Mutations in an antibody Fv modelled against a Weizmannia acidilactici toxin domain

The target is a polymorphic toxin type 50 domain-containing protein from Weizmannia acidilactici.

Target sequence: MRNKIKNGVITTNINPEKQARHIYGNPSYEAYKNKLEKKGIHGLSYIIISQEEAQKLVKKYAGTGRIWLNGLKFANKETILNNEQKIGYYVDIEGNHILTSVFDIRYSKTGVHIFPTKGDG

Starting Fv, with heavy (HC) and light (LC) chains each numbered sequentially: VH: QVQLVQSGGGLVQPGGSLRVSCAASGFALSDYSMDWVRQAPGKGFEWVGRSQLNGDRWTTEYAASVRGRFTISRHTSEDLLYLELNTVKTEDTAVYFCARARDTDEDPYYNLGPLEIWGQGTMVTVSS VL: DIQMTQSPSSVSASVGDRVIITCRASQGIDDELAWYQQKPGRAPRLLIYDAENLHSGVPSRFSGRGSGTEFTLTINSLQPEDFATYYCQQDDSFPFTFGGGTKVEIK

Here is the predicted structure of the unmutated complex.
């Protein structure tokens, strides 16, 4: 799995549409947040860095973090725990916005996106 | 090979208790929102409740008709979902279905779609 | 709670017919509307999600339209395996209510 990420078999290019849902102030963020709240989900985490900066972080860290599995299959998620740059806010179930450098990389066939996380899964 | 296999059910007296089980195979239960939906004989559907990931913990929502009487629980290490029916009434007589919410490819924590995988159903009859 | 009103309650049709089923929400639900097919003694099958998107493995003779409060399911050329009961469900907000169903019967 790590080698497939590192050598480009699995794309590490950010999908701008998916990333926009996690950018504070973006209309896509507000729409997604409202959809989640109607379904009782509170706390949509967001980045405060640019998509270009996010892409640089993905290129730097992809394949180096904690790889998540569903049984033996890749769960399309990687947690980056060793980044030092503050990138955005994890929003907890209580609605607290917590500045963090910890993020998940979410993989898909059409590209990746990142969002802040608590770091423990 | 993704499937939900249900077990339990049967006859229970009013005021009694019963547990219905739902076993997931081909996927990890911990990755998905899961629902219970019931269908009274010859009738349409009533949504019973949803277990969903909310931030970093599982939360459960219930229909008003069952809130305080029914409990949805997970045993994720064994890929089992339960519905515990307590203080049952004759109007709880129905086929009970467990179902998995549709996966979205952006945030698997928030499988928020409609119900794409259904168990076969388990009959619960509340009668004296 | 969002009430889902489904019409007609039943329809008699022949193989090859075009069948249209309507679902109305008591308040706006954007595109958060699903359609299911159920045959007697069986679990429901998801046909359409987000009002207009065909679920994987569902034949293209099924289509969905609508947004806001008015939605339709269309079966363009009814096949023998399509005789079933059809339900809409809103998944906009709790509780995720269903329509009363439409039974499609052979004429």
């Amino acid at each position: 799995m790590r080698n497939k990420i590192k050598n480009g078999v699995i794309t590490t290019n950010i999908n701008p549409e998916k990333q926009a849902r996690h950018i504070y102030g973006n209309p896509s963020y507000e729409a997604y947040k409202n959809k989640l709240e109607k379904k009782g989900i509170h706390g949509l985490s967001y980045i405060i860095i640019s998509q270009e900066e996010a892409q640089k972080l993905v290129k730097k860290y992809a394949g180096t973090g904690r790889i998540w599995l569903n049984g033996l299959k890749f769960a399309n998620k990687e947690t980056i725990l060793n980044n030092e740059q503050k990138i955005g806010y994890y929003v907890d179930i209580e609605g607290n916005h917590i500045l963090t450098s910890v993020f998940d990389i979410r993989y898909s066939k059409t590209g990746v996106h990142i969002f802040p996380t608590k770091g423990d899964g | 090979q993704v499937q939900l296999v249900q077990s339990g059910g049967g006859l229970v007296q009013p005021g009694g208790s019963l547990r219905v089980s739902c076993a997931a195979s081909g996927f990890a239960l911990s990755d998905y929102s899961m629902d219970w939906v019931r269908q009274a004989p010859g009738k349409g559907f009533e949504w019973v409740g949803r277990s969903q990931l909310n931030g970093d913990r599982w939360t459960t929502e219930y229909a008003a008709s069952v809130r305080g009487r029914f409990t949805i629980s997970r045993h994720t290490s064994e890929d089992l979902l339960y519905l515990e029916l307590n203080t049952v009434k004759t109007e709880d007589t129905a086929v009970y279905f467990c179902a998995r919410a549709r996966d979205t490819d952006e945030d698997p924590y928030y499988n928020l779609g409609p119900l794409e995988i259904w168990g076969q159903g388990t009959m619960v009859t509340v009668s004296s | 709670d969002i009430q889902m009103t489904q019409s007609p309650s039943s329809v008699s049709a022949s193989v090859g017919d075009r069948v249209i089923i309507t679902c109305r929400a008591s308040q706006g639900i954007d595109d958060e509307l699903a359609w299911y097919q159920q045959k007697p003694g069986r679990a429901p099958r998801l046909l359409i999600y987000d009002a207009e998107n065909l679920h994987s493995g569902v034949p293209s003779r099924f289509s969905g339209r609508g947004s806001g409060t008015e939605f339709t399911l269309t079966i363009n050329s009814l096949q023998p395996e399509d005789f079933a009961t059809y339900y809409c469900q809103q998944d906009d907000s709790f509780p995720f209510t269903f329509g009363g169903g439409t039974k499609v019967e052979i004429k």

All structures, and all judgements of whether a mutation strengthens, weakens or preserves binding, are computed rather than measured.

Design 1. HC Leu53Gly/Tyr110His with LC Ser93Asn is predicted to be severely damaging relative to the starting Fv, the initial template. In the template, HC Tyr110 packs against target Leu36 and Ile41 and hydrogen-bonds to the Gly43 backbone, HC Leu53 grazes target Ile41, and LC Ser93 rests on target Lys38. A smaller, more polar histidine may suit the hydrophobic patch poorly, but the mutant cannot be placed reliably, so the cause is uncertain. The template is kept.

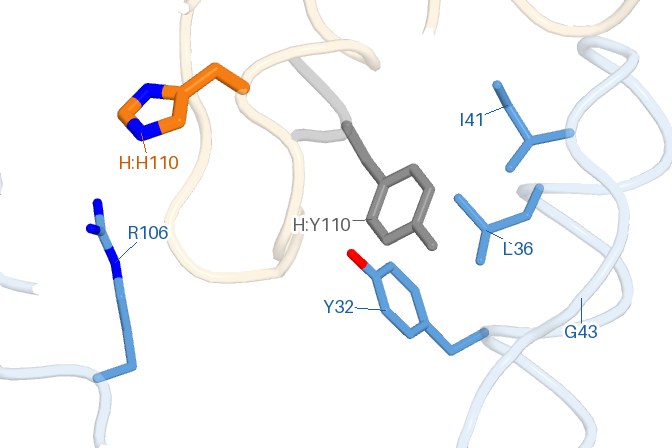
HC Tyr110His overlaid on the template pose near target Leu36, Ile41 and Gly43, with the old side chain gray, the new one orange and target residues blue. Throughout, dashed lines are the polar contacts of just the one model drawn; the text goes by what most predictions agree on, which may be fewer bonds.

Design 2. With HC Glu106Ala/Gly113Ala, the modelled interface deteriorates. HC Ala106, in CDR-H3, keeps the backbone hydrogen bond to target His113 and packs against Lys18, but cannot form the glutamate's salt bridge to Arg21. HC residue 113 has no stable contact in either form. The pose shifts, and the lost charge pair may contribute to the decline. Neither mutation is retained.

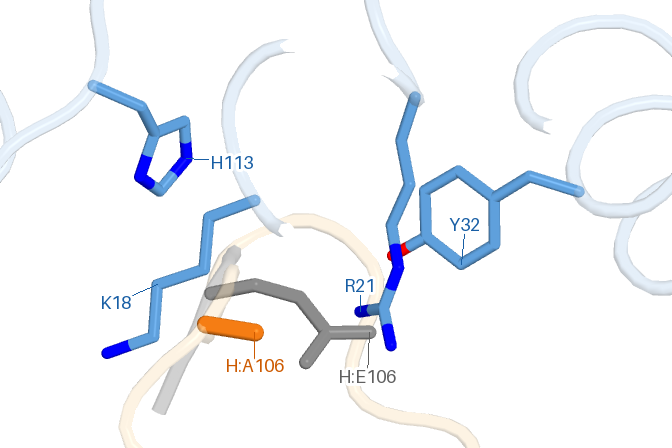
HC Glu106Ala with target Lys18, Arg21 and His113.

Design 3. HC Leu53Tyr/Asn54Met/Asp56Tyr is far less likely to bind, by the model. In the template's CDR-H2, HC Asn54 hydrogen-bonds to the backbone of target Gly40 and His42 while packing on Ile41 and Ile93, and HC Asp56 pairs with target Lys118. Methionine lacks the amide and tyrosine the charge for these bonds, a plausible explanation that cannot be checked because no dependable pose emerges. The template stands.

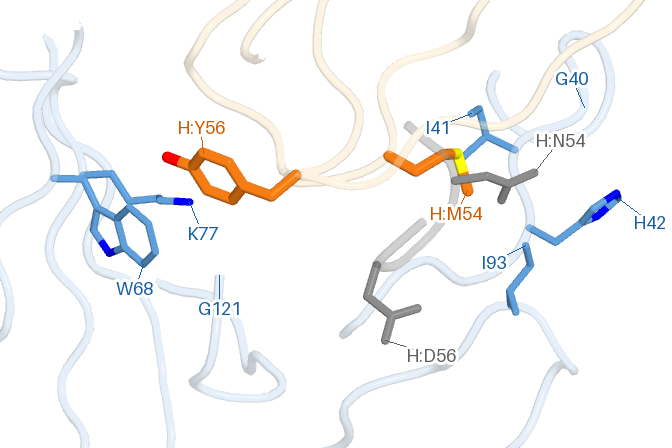
HC Asn54Met/Asp56Tyr overlaid on the template pose near target Gly40, Ile41, His42 and Ile93.

Design 4. LC Asp91Tyr/Phe94Leu/Phe96Trp is predicted to improve binding. All three CDR-L3 positions face target Lys39, in a helix. LC Tyr91 preserves the hydrogen bond from its own backbone to that lysine. LC Leu94 still packs on it and adds a backbone-to-backbone bond with target Lys38, while LC Trp96 packs where phenylalanine made only glancing contact. Closer enclosure of the lysine's hydrocarbon stem may explain the gain, although HC contacts also rearrange. This design becomes the template.

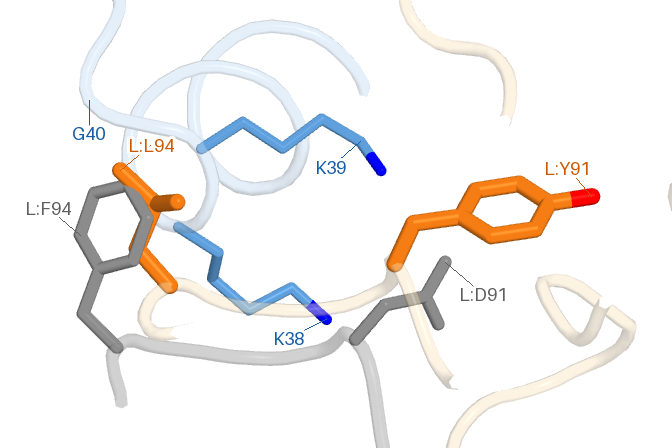
LC Asp91Tyr/Phe94Leu with target Lys38, Lys39 and Gly40.

Design 5. The modelled interface improves with HC Pro108Asp/Tyr109Asp and LC Asp31Asn. HC Pro108 only brushes target Arg106, whereas the aspartate bonds to it through its backbone and forms a salt bridge with target Arg21. HC residue 109 exchanges packing on target Lys77, Arg106 and Phe115 for a salt bridge to Arg106. LC residue 31 remains without steady contact. Matching this basic surface with carboxylates appears to outweigh contacts lost at HC residues 105 to 107. All three mutations are carried forward.

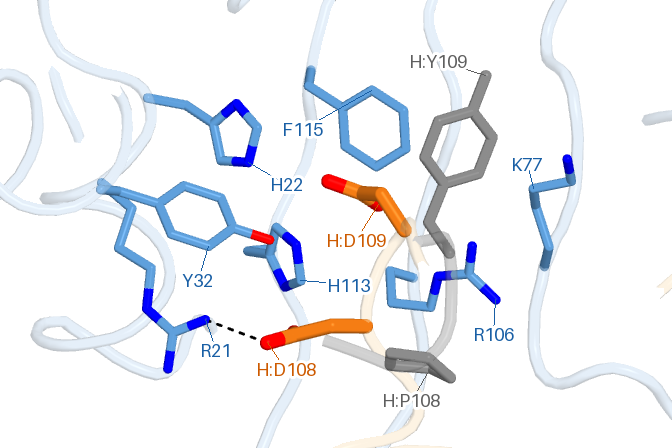
HC Pro108Asp/Tyr109Asp with target Arg21, Lys77, Arg106 and Phe115.

Design 6. HC Asp31Asn/Asp108Glu/Leu112Thr is predicted to be tolerated, without net gain. The longer HC Glu108 pairs with target Lys35 instead of Arg21, and HC Thr112 keeps the leucine's packing on target Lys39 but not on Leu36. In CDR-H1, HC Asn31 adds hydrogen bonds to target Asn70 and the Leu69 backbone. Gains and losses may cancel, and the template is unchanged.

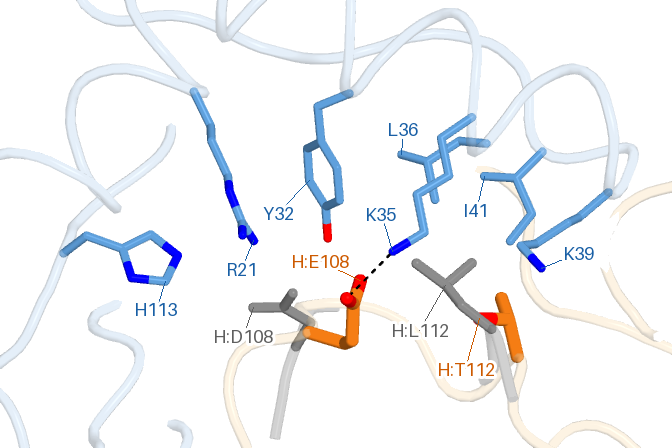
HC Asp108Glu/Leu112Thr with target Arg21, Lys35, Leu36 and Lys39.

Design 7. HC Glu106Asp/Leu112Ser with LC Glu52Lys leaves predicted binding about the same. HC Glu106 is only marginally engaged in this template, and the aspartate makes no lasting contact, nor does LC residue 52 in either form. HC Ser112 gives up packing on target Leu36 and Lys39, suggesting that the leucine is dispensable. The mutations are not adopted.

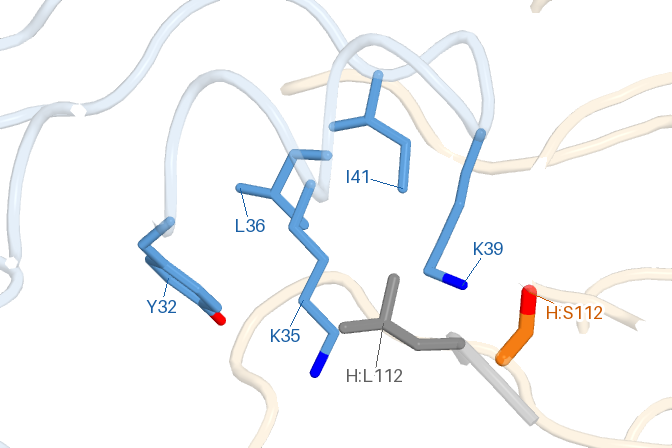
HC Leu112Ser with target Leu36 and Lys39.

Design 8. By the model, HC Asp31Glu/Asp107Arg/Asp109Asn is about as likely to bind as the template, which is kept. HC Glu31 packs on target Asn70 as before. HC residue 107 lies at the fringe of the contact with either charge, perhaps explaining why reversal is accommodated. HC Asn109 replaces the salt bridge to target Arg106 with a hydrogen bond to Lys77, so a neutral polar group may suffice there.

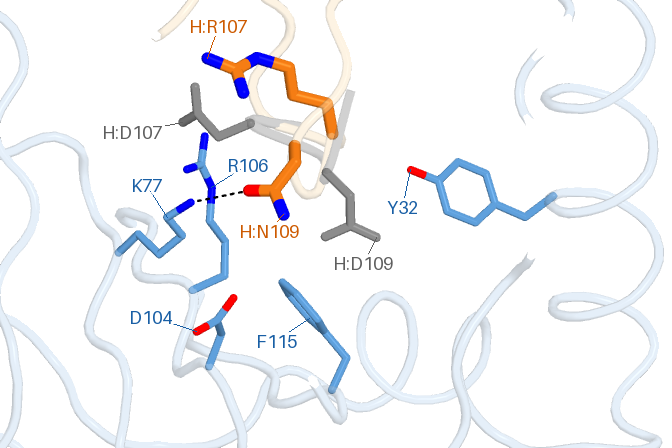
HC Asp107Arg/Asp109Asn near target Lys77 and Arg106, with the template overlaid on the new pose.

Design 9. HC Ser33Ala/Glu106Asp is predicted to be neutral. HC residue 33 has no persistent contact before or after, and HC Asp106 packs on target Lys18, which the glutamate merely skims. As in design 7, shortening this acidic side chain seems to matter little. The template stays.

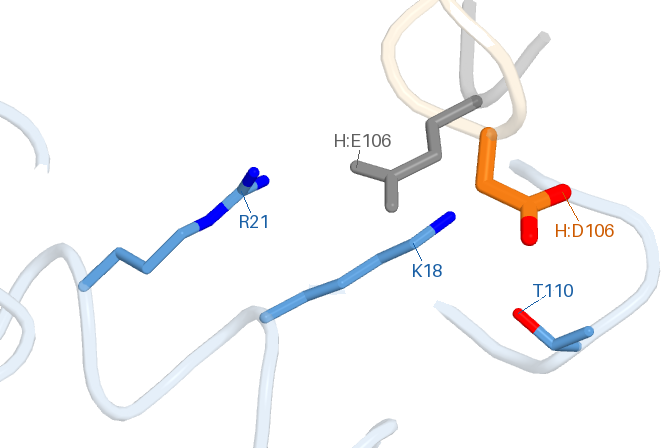
HC Glu106Asp with target Lys18, Arg21 and Thr110.

Design 10. HC Asp107Glu/Tyr110Phe with LC Asp92Pro is predicted to impair binding. The previously peripheral HC residue 107 gains a salt bridge to target Lys35, and HC Phe110 preserves packing on target Leu36 and Ile41. LC Pro92, however, loses the salt bridge to target Lys38 and constrains the CDR-L3 backbone. This is the likeliest cause, though a role for the tyrosine hydroxyl is not excluded. The design is set aside.

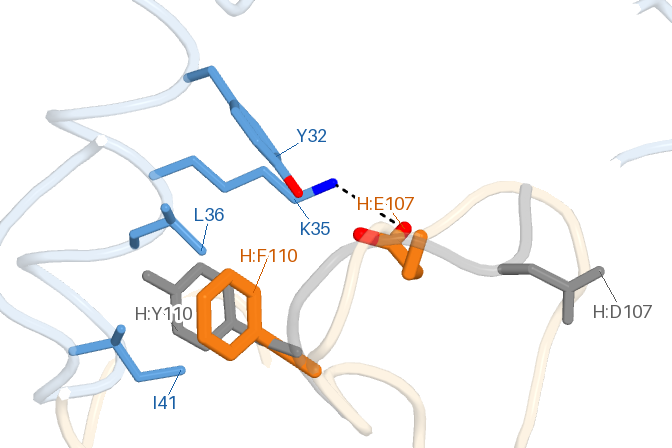
HC Asp107Glu/Tyr110Phe near target Lys35, Leu36 and Ile41, with the template overlaid on the new pose.

Design 11. HC Gly55Pro/Thr104Ser is predicted to be advantageous. HC Gly55 makes only faint contact with target Tyr90, whereas proline packs against the target loop at His42 and Gly43. Its ring may also stiffen CDR-H2 beside HC Asn54. HC residue 104 has no steady contact either way, so the proline is the probable contributor, although it is not tested alone. Both mutations enter the template.

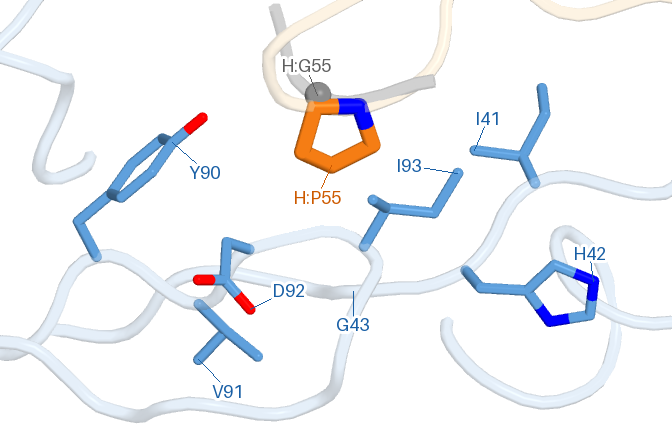
HC Gly55Pro with target His42, Gly43 and Tyr90.

Design 12. HC Leu53Phe with LC Leu94Ala is less likely to bind, by the model. HC Phe53, like the leucine, scarcely reaches target Ile41. LC Ala94 keeps the backbone bond to target Lys38 but no longer packs on Lys39, suggesting that a methyl group is too small to cover the lysine. The template is retained.

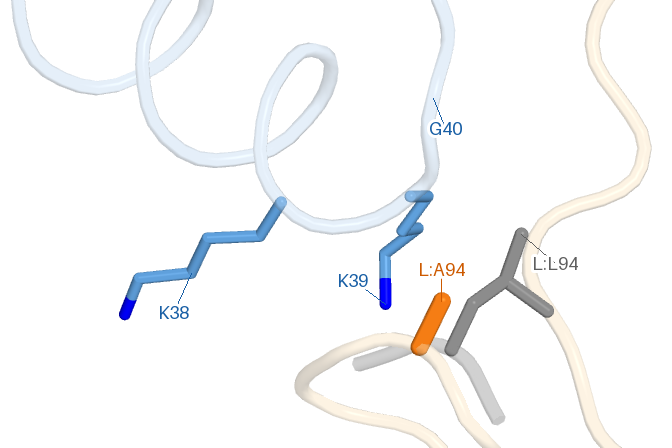
LC Leu94Ala with target Lys38, Lys39 and Gly40.

Design 13. The modelled interface deteriorates sharply with HC Asp31Thr/Thr59Pro/Asp108Leu. In the current template, HC Asp108 hydrogen-bonds to target His22, Tyr32 and His113. Leucine cannot serve this polar site and only grazes target Ala75 and Asn76. HC Thr31 bonds to target Asn70 and HC Pro59 packs on target Ile93, but the pose shifts, and HC Gln52 and Asn54 lose their bonds to the backbone of target Lys39 and Gly40, respectively. Removal of the carboxylate, distortion of CDR-H2 by proline, or both may be responsible. None of the mutations is kept.

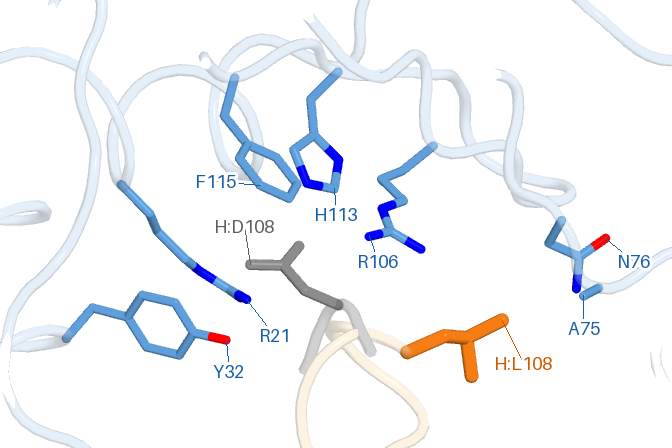
HC Asp108Leu with target Tyr32, Ala75, Asn76 and His113.

Design 14. HC Ala28Pro with LC Leu94Phe is predicted to be damaging. HC Pro28 gains packing on target Asn70, where alanine has no stable contact. LC Phe94 keeps the leucine's contacts with target Lys38 and Lys39 and also reaches Gly40. The contacts do not explain the decline, although design 4 is also consistent with a preference for leucine here. The template is unchanged.

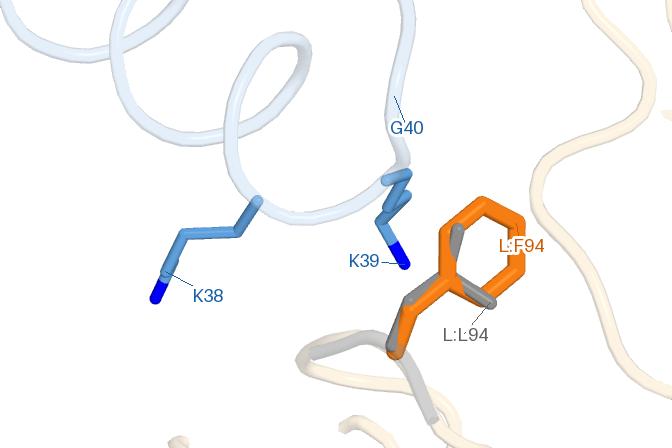
LC Leu94Phe with target Lys38, Lys39 and Gly40.

The best design overall is design 11, which has a confidently modelled interface and is predicted to bind far better than the starting Fv. It carries HC Gly55Pro/Thr104Ser/Pro108Asp/Tyr109Asp and LC Asp31Asn/Asp91Tyr/Phe94Leu/Phe96Trp.

Final sequence: VH: QVQLVQSGGGLVQPGGSLRVSCAASGFALSDYSMDWVRQAPGKGFEWVGRSQLNPDRWTTEYAASVRGRFTISRHTSEDLLYLELNTVKTEDTAVYFCARARDSDEDDDYNLGPLEIWGQGTMVTVSS VL: DIQMTQSPSSVSASVGDRVIITCRASQGIDNELAWYQQKPGRAPRLLIYDAENLHSGVPSRFSGRGSGTEFTLTINSLQPEDFATYYCQQYDSLPWTFGGGTKVEIK

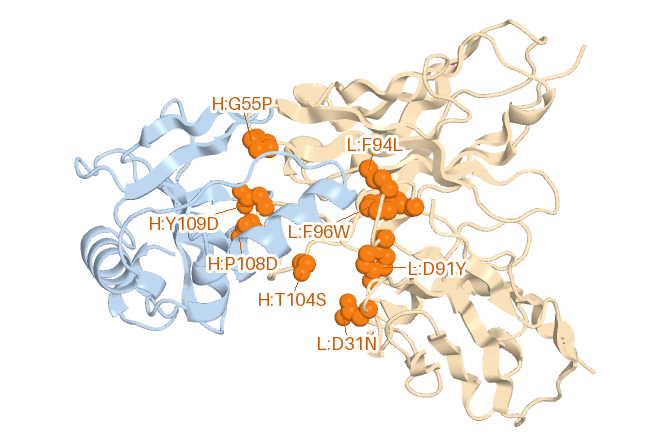
The final complex, with the target pale blue, the Fv pale orange and side chains that differ from the start as orange spheres.

Because mutations are tested in groups, preferences at single positions are inferred. The predictions favor an acidic CDR-H3 against the target's basic face, particularly a carboxylate at HC 108, where aspartate reaches target His22, Tyr32 and His113. They also favor an acidic or polar HC 109 near target Lys77 and Arg106, and tyrosine at HC 110 over target Leu36 and Ile41. Around target Lys38 and Lys39, the preferred set is LC Glu32 and Asp92 for salt bridges, LC Tyr91 for its backbone bond, and LC Leu94 and Trp96 for packing. Along target residues 39 to 43, it is HC Gln52 and Asn54 for hydrogen bonds to the backbone, with HC Pro55 for packing. HC 31, 107 and 112 appear permissive. The predictions disfavor combinations that replace HC Asn54, Glu106 or Asp108 with nonpolar residues, alter HC Tyr110, put proline at LC 92, or exchange LC Leu94 for alanine or phenylalanine.